# Side-chain changes in a minibinder against an abasic site processing protein

The target is an abasic site processing protein from Gammaproteobacteria. Its site combines strands and loops with the N-terminus, and offers both nonpolar surfaces and positively charged side chains.

Target sequence: MCGRFAQYRSRDDYFAALGIASDEITHDSQPIGRYNVAPGTRVLLLNARAGSLSLDPVHWGYAPGWWQKPPLINARSETAASGRMFASLWQHGRAIVMADGWYEWQREGSHKQPWFLYHHSREPLFFAAIGNAPYDKANDQEGFVIVTAASDKGLVDIHDRWPLVLTPDAALAWLDPATTADEACDLAHKGARKADEFHWHPVSTAVGNPKNQGADLIKESAPAD

The binder is a helical miniprotein of 63 residues that meets this site mainly through its third and fourth helices.

Starting binder sequence: SFEARLKRYPPEVVRRGKKILRKYVARGEDEFADYFLDQLFSLVSDGTPDEELSKFLKAYEKL

Folding the sequences together gives this model.
């Protein structure tokens, strides 16, 4: 389950990894520098909702007016396209979260060990997302969720669901307004990074507090006990 | 598996979670049962304090 991640590179670094020209989107050249991104915060979200690529800050969490429970932060790729909550967002609100890795907690008895997961080549990650951008005032609620898939063998000991990480080419296709909902379902399967492409290491329990920030959070540390 | 993961969590969370799930299954609301499970496992996995976890469970117990 993706409930915490890192987004610390510059926008130029993410665009280069996607194969997007640096002048295609007007942007800040400084690193984003977020090592501990939590639900309920605003996150830079790559989208094409208005017909061209745009990078907008959007609330991580989704609770339409009829949803009287805590906001959702994830959607299952297996059911989102046909479910009452997400079907419209799957068709009209596909987006990408640019990231460098994510955190998972492994419970062992009374303690929880955080792990940082990343691509073995250290390349950026592109999480599939669905949501409403702030400029789309026709909808009741701004917000987005990260799409998840069932984890493969190596990650089952940590968590049984993980973020749907798309290849750069699949991420561009995911964003394309011409991509149909059915084609997006195919991308969620065929365009996903495989579990054996990821490495992970234990990190300090400091990351548990979302107020803690900085590059030290992703450094490998010994397990807490 | 789901059952194996439930055994790793505090008994009170497991008991309340099962009661909420049975409610949604009885209503035929499997999609909402899935939303509840995903949120619950995310909260218990990422170090959410017990107080915040209890508030989350109460929101689902009211309906």
């Amino acid at each position: 389950m993706c409930g915490r991640f890192a987004q610390y590179r510059s926008r130029d670094d993410y665009f280069a990894a996607l194969g997007i020209a640096s002048d295609e989107i007007t942007h800040d050249s400084q690193p984003i520098g977020r090592y501990n991104v939590a639900p309920g915060t605003r996150v830079l979200l790559l989208n094409a909702r208005a017909g061209s690529l745009s990078l907008d800050p959007v609330h991580w969490g989704y609770a339409p007016g009829w949803w009287q429970k805590p906001p959702l932060i994830n959607a299952r790729s297996e059911t989102a396209a046909s479910g009452r909550m997400f079907a419209s967002l799957w068709q009209h609100g596909r987006a990408i979260v640019m990231a460098d890795g994510w955190y998972e907690w492994q419970r062992e008895g009374s303690h929880k060990q955080p792990w940082f997961l990343y691509h073995h080549s250290r390349e950026p990650l592109f999480f599939a997302a669905i949501g409403n951008a702030p400029y789309d005032k026709a909808n009741d609620q701004e917000g987005f969720v990260i799409v998840t898939a069932a984890s493969d063998k190596g990650l089952v000991d940590i968590h049984d669901r993980w973020p749907l990480v798309l290849t750069p080419d699949a991420a561009l296709a995911w964003l394309d307004p011409a991509t149909t909902a059915d084609e997006a379902c195919d991308l969620a399967h065929k365009g996903a990074r495989k579990a054996d492409e990821f490495h992970w290491h234990p990190v300090s329990t400091a990351v548990g507090n979302p107020k803690n920030q900085g590059a030290d959070l992703i450094k490998e540390s010994a397990p807490a006990d | 598996s789901f059952e194996a993961r439930l055994k790793r969590y505090p008994p009170e969370v497991v008991r309340r979670g099962k009661k909420i799930l049975r409610k949604y299954v009885a209503r035929g609301e499997d999609e909402f049962a899935d939303y509840f499970l995903d949120q619950l496992f995310s909260l218990v996995s990422d170090g959410t304090p017990d107080e915040e976890l209890s508030k989350f469970l109460k929101a689902y117990e009211k309906l």

None of these binders has been made or assayed, and all structures and binding effects are predictions. Each mutant is compared with the parent sequence, meaning the best design up to that point.

## The Pro70 loop and its surroundings

The first mutant changes binder alanine 59 to aspartate in helix 4, where the alanine rests against target Pro70. Predicted binding is essentially unchanged, and the parent sequence stays. Asp59 still touches Pro70, which suggests that this position has room for a somewhat larger, charged side chain but gains nothing from it.

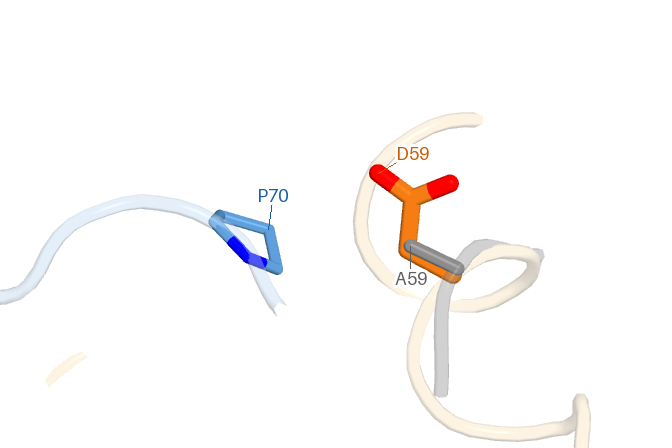
Binder alanine 59 (gray) is changed to aspartate (orange) beside target Pro70 (blue). Here and below, any dashes link polar atoms that lie close in one sampled model; the text goes by what most predictions agree on, which may be fewer bonds.

In helix 3, binder glutamine 39 to isoleucine replaces a residue that hydrogen-bonds to the backbone of target Pro70 and Pro71 and lies against Leu72. The change is predicted to weaken binding greatly and is dropped. The mutant cannot be placed reliably on the target, so its contacts are unknown. Isoleucine has no side-chain amide, and the likely cost is the loss of hydrogen bonds that align the helix with the loop.

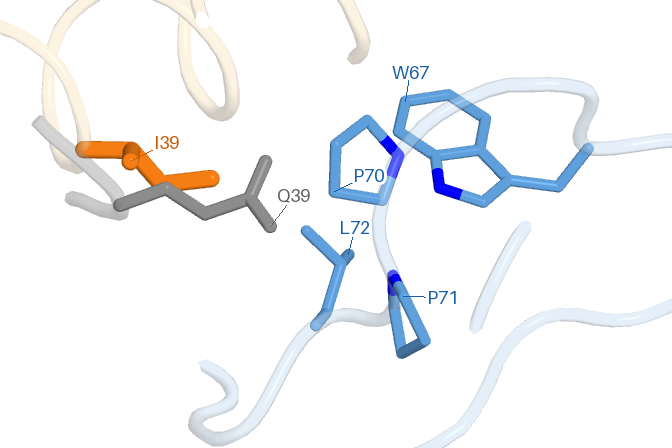
Binder glutamine 39 to isoleucine is shown with target Trp67, Pro70, Pro71 and Leu72.

Changing binder tyrosine 60 to glycine removes a helix 4 ring that sits against target Lys69 and Pro70. Much weaker binding is predicted, so Tyr60 is retained. No dependable bound structure emerges. Glycine cannot cover the same surface and tends to destabilize helices, and either effect could contribute.

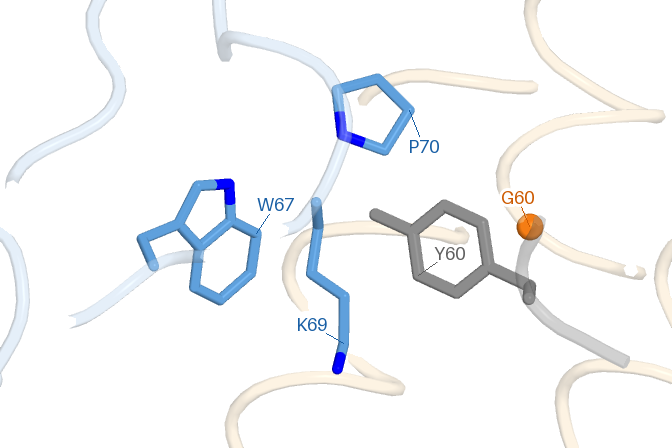
Binder tyrosine 60 to glycine appears beside target Trp67, Lys69 and Pro70.

The next mutant takes binder tyrosine 35 to glutamine in helix 3, where the ring nestles among target Trp67, Leu72, Met85 and Phe86. This is predicted to weaken binding and is not kept. The bound arrangement is too uncertain to assign contacts, but a polar amide may be a poor match for such hydrophobic surroundings.

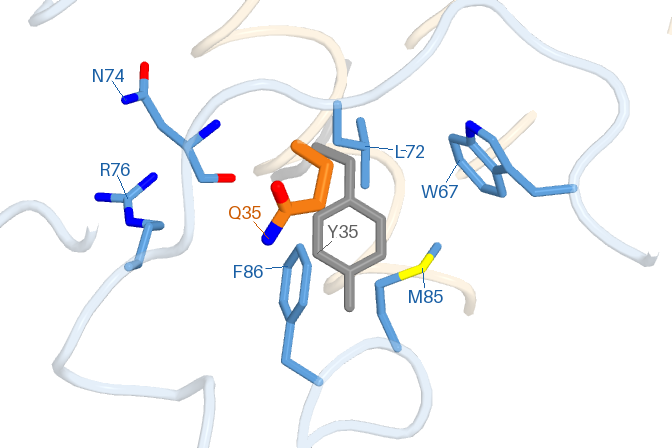
Binder tyrosine 35 to glutamine is drawn with target Trp67, Leu72, Met85 and Phe86.

At the binder's C-terminus, leucine 63 to isoleucine alters a residue that only grazes target Lys69. Computed binding stays about level, and the leucine remains. Ile63 makes fuller contact with Lys69, but packing at a potentially mobile chain end probably counts for little.

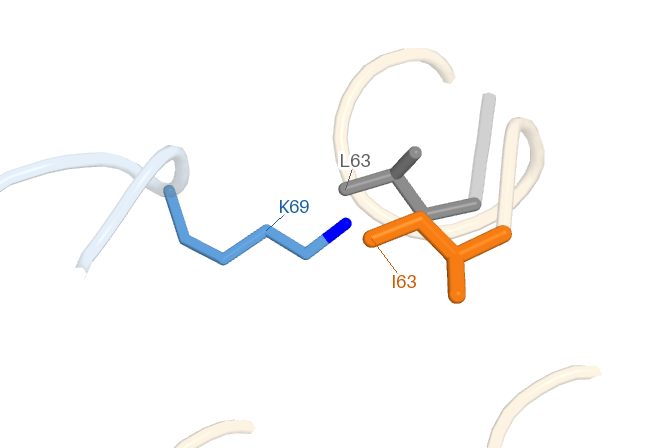
Binder leucine 63 to isoleucine is shown next to target Lys69.

## Arg76 and the target's N-terminus

Binder aspartate 38 to glycine removes a helix 3 side chain that lies against target Arg76 and forms a salt bridge with it. The change is predicted to weaken binding sharply, and the parent sequence stands. The mutant's position on the target is unresolved. Loss of the charge pair is a plausible cause, perhaps compounded by the flexibility of glycine in mid-helix.

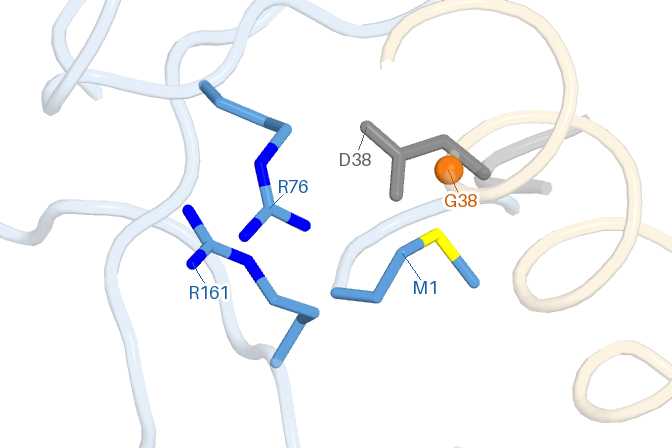
Binder aspartate 38 to glycine is shown with target Met1, Arg76 and Arg161.

One helical turn along, binder phenylalanine 41 to tyrosine adds a hydroxyl to a ring that just brushes target His159. This is predicted to strengthen binding greatly, and the mutant becomes the parent sequence. Tyr41 settles against both Met1 and His159 of the target. Elsewhere, binder Tyr35 trades target Trp67 and Met85 for contact with Ala75 and a hydrogen bond to the Arg76 backbone. Binder Arg5 loses its salt bridge to target Asp160 and lies near the like-charged Arg76. A ring with a polar tip may suit the mixed surface at Met1 and His159, although the wider rearrangement could also contribute.

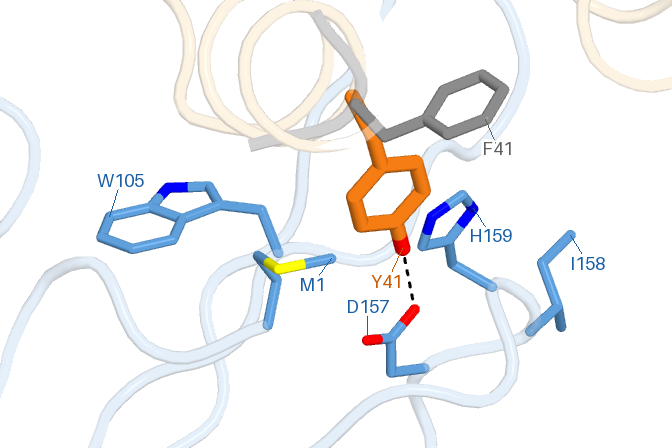
Binder phenylalanine 41 to tyrosine appears with target Met1, Trp105, Ile158 and His159.

## The edge at Lys69 and Pro70

Binder alanine 59 to serine adds a hydroxyl to the small side chain touching target Pro70. Binding is predicted to weaken, so Ala59 stays. Ser59 keeps the Pro70 contact and gains a backbone hydrogen bond with target Lys69, while binder Tyr35 shifts from target Ala75 and Arg76 back toward Trp67 and Met85. Since aspartate is tolerated here, polarity alone is an unlikely cause, and the local contacts do not explain the loss.

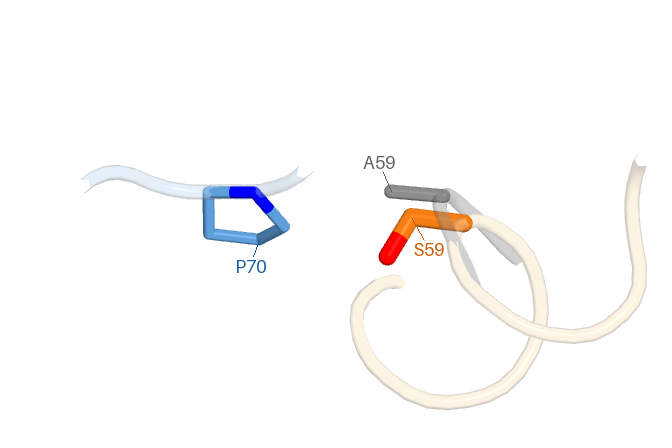
Binder alanine 59 to serine is drawn beside target Pro70.

## The surface around Arg4 and Trp105

Toward the end of helix 3, binder aspartate 46 to glutamine replaces an acidic residue that leans on target Trp105. The change is predicted to strengthen binding and joins Tyr41 in the parent sequence. Gln46 preserves the Trp105 contact and hydrogen-bonds to target Arg4. Binder Phe32 also reaches target Met85 and binder Tyr60 reaches Trp67, while binder Val44 loses a backbone hydrogen bond with target Lys112. The longer, neutral side chain probably finds a polar partner without holding a charge against the tryptophan ring.

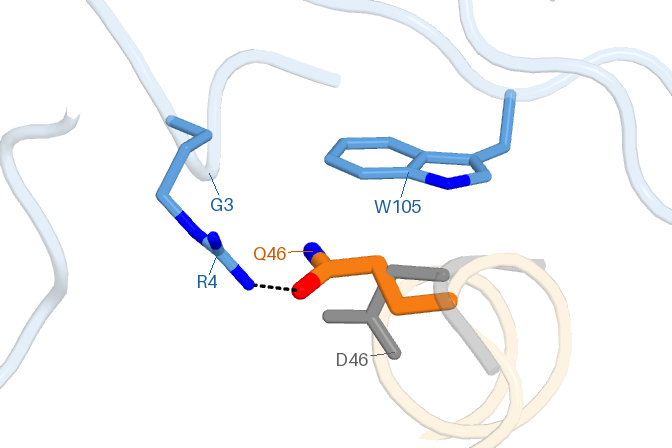
Binder aspartate 46 to glutamine is shown with target Gly3, Arg4 and Trp105.

At the same position, glutamine 46 to tyrosine substitutes a ring for the amide that engages target Arg4 and Trp105. The prediction is weaker binding, and Gln46 is kept. Tyr46 touches target Gly3 and Trp105 and hydrogen-bonds to the Gly3 backbone, but the bond to Arg4 is gone. Binder Tyr35 also leaves target Ala75 and Arg76. These losses may outweigh the backbone hydrogen bonds gained elsewhere.

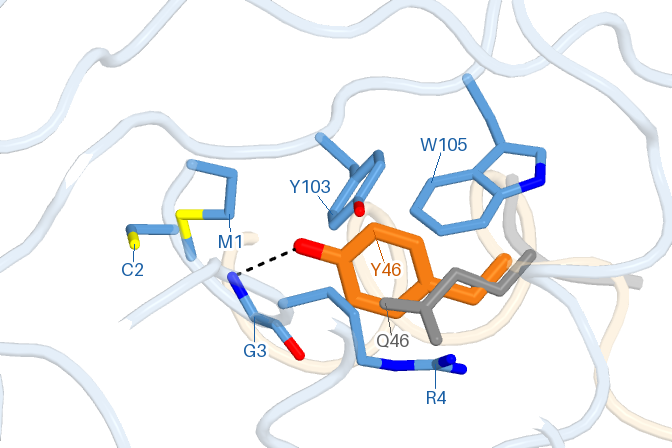
Binder glutamine 46 to tyrosine appears among target Gly3, Arg4, Tyr103 and Trp105.

## Met1 and the stretch from Leu72 to Arg76

Binder aspartate 38 to isoleucine puts a branched hydrocarbon in place of a salt-bridge partner of target Arg76. It is predicted to weaken binding severely and is set aside. Ile38 contacts target Met1, Asn74 and Arg76, while binder Glu31 loses its contact with target Gly83 and its hydrogen bonds to the Arg84 and Met85 backbone. Added packing apparently cannot replace the charge pair.

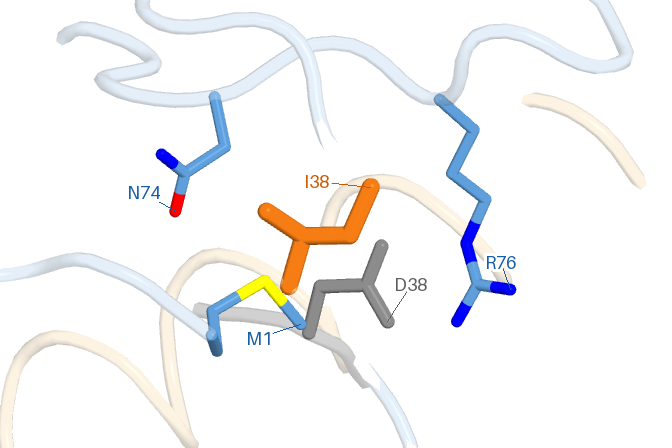
Binder aspartate 38 to isoleucine is drawn with target Met1, Asn74 and Arg76.

Changing binder serine 42 to valine replaces a small polar residue of helix 3 that touches target Met1. Binding is predicted to strengthen, and Val42 is carried forward with Tyr41 and Gln46. The valine contacts target Ile73 as well as Met1, and its methyl groups likely suit these nonpolar neighbors better than a hydroxyl does. Binder Tyr41 renews a contact with target Met1 that is absent in the preceding parent sequence, and binder Arg8 gains a backbone hydrogen bond with target Arg107, though binder Phe32 leaves Met85.

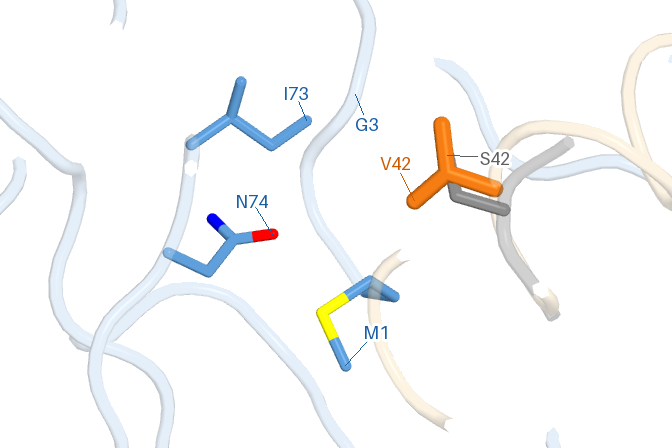
Binder serine 42 to valine is shown with target Met1, Gly3, Ile73 and Asn74.

Binder aspartate 34 to glutamine neutralizes another helix 3 residue that lies against target Arg76 in a salt bridge. The change has little effect on predicted binding, and the parent sequence keeps Asp34. Gln34 stays against Arg76 and hydrogen-bonds to it, so a neutral polar partner seems sufficient here.

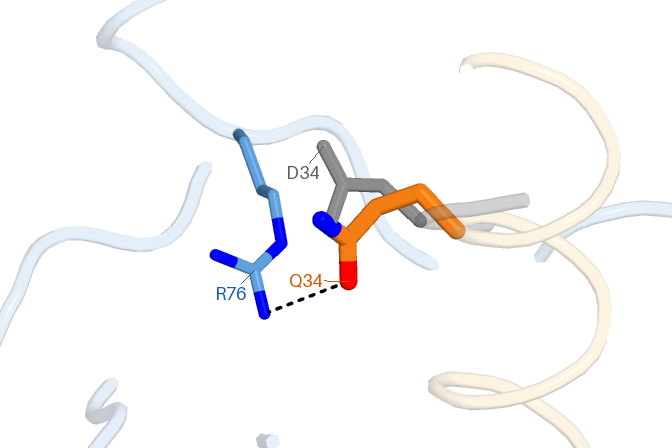
Binder aspartate 34 to glutamine appears beside target Arg76.

Binder aspartate 38 to threonine alters a residue that now touches target Met1 as well as pairing with Arg76. This is predicted to weaken binding and is not adopted. Thr38 retains only the Met1 contact, and binder Glu31 loses contacts with target Gly83 and Arg84. As with glycine and isoleucine, the missing negative charge is the simplest explanation.

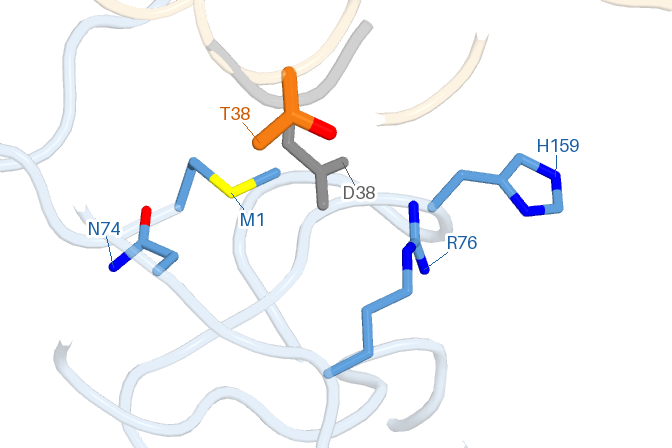
Binder aspartate 38 to threonine is shown with target Met1, Asn74, Arg76 and His159.

Binder tyrosine 35 to alanine trims a residue that now contacts target Leu72, Ala75, Arg76 and Phe86 and hydrogen-bonds to the Arg76 backbone. Predicted binding is about the same, and Tyr35 stays. Ala35 touches only Leu72, while binder Glu31 gains packing against target Met85. The contacts do not explain why so much can be removed. The earlier glutamine result may reflect an unsuitable amide more than a missing ring, although the two mutants have different parent sequences.

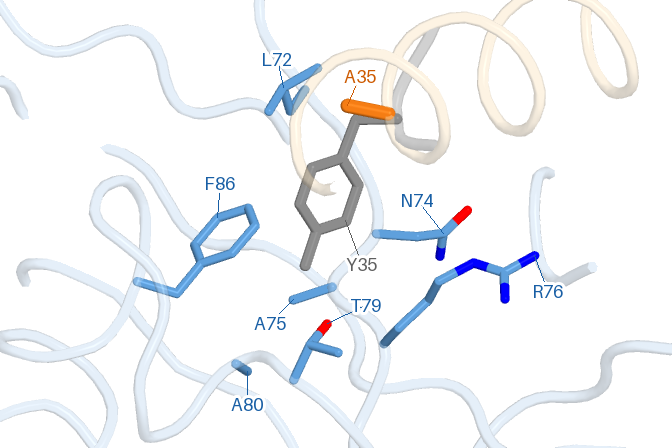
Binder tyrosine 35 to alanine is drawn with target Leu72, Ala75, Arg76 and Phe86.

## The interface as a whole

The best design combines phenylalanine 41 to tyrosine, serine 42 to valine and aspartate 46 to glutamine. Together, these changes are predicted to strengthen binding greatly over the starting design, and the complex is modelled with confidence.

Final binder sequence: SFEARLKRYPPEVVRRGKKILRKYVARGEDEFADYFLDQLYVLVSQGTPDEELSKFLKAYEKL

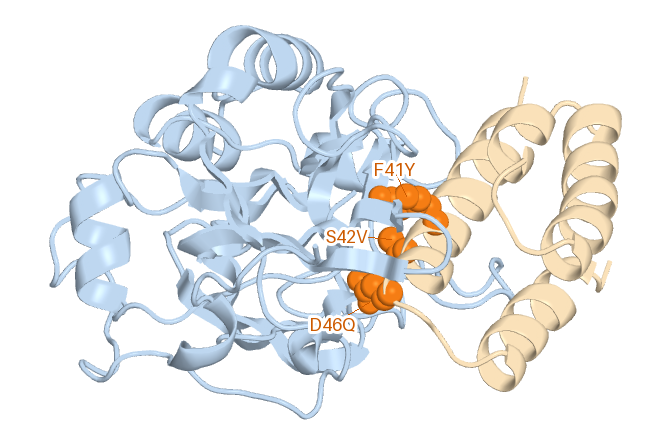
The final complex shows the target in pale blue and the binder in pale orange, with the changed side chains Tyr41, Val42 and Gln46 as orange spheres.

The predictions favor an interface carried by binder helix 3, with Asp38 supplying a negative charge to target Arg76 and Gln39 offering an amide to the target backbone around Pro71. Further along, they favor tyrosine at 41 against target Met1 and His159, a compact nonpolar valine at 42 against Met1 and Ile73, and a neutral glutamine at 46 reaching Gly3, Arg4 and Trp105. On helix 4, they support keeping the ring of Tyr60 against the target's Pro70 loop.

Binder positions 34, 35, 59 and 63 allow some latitude, accepting glutamine, alanine, aspartate and isoleucine respectively with no predicted gain. The predictions disfavor removing the charge at 38, and placing isoleucine at 39, glycine at 60, glutamine at 35, tyrosine at 46 or serine at 59. Overall, they favor matching each side chain to the chemistry of its target neighbors over simply adding contacts.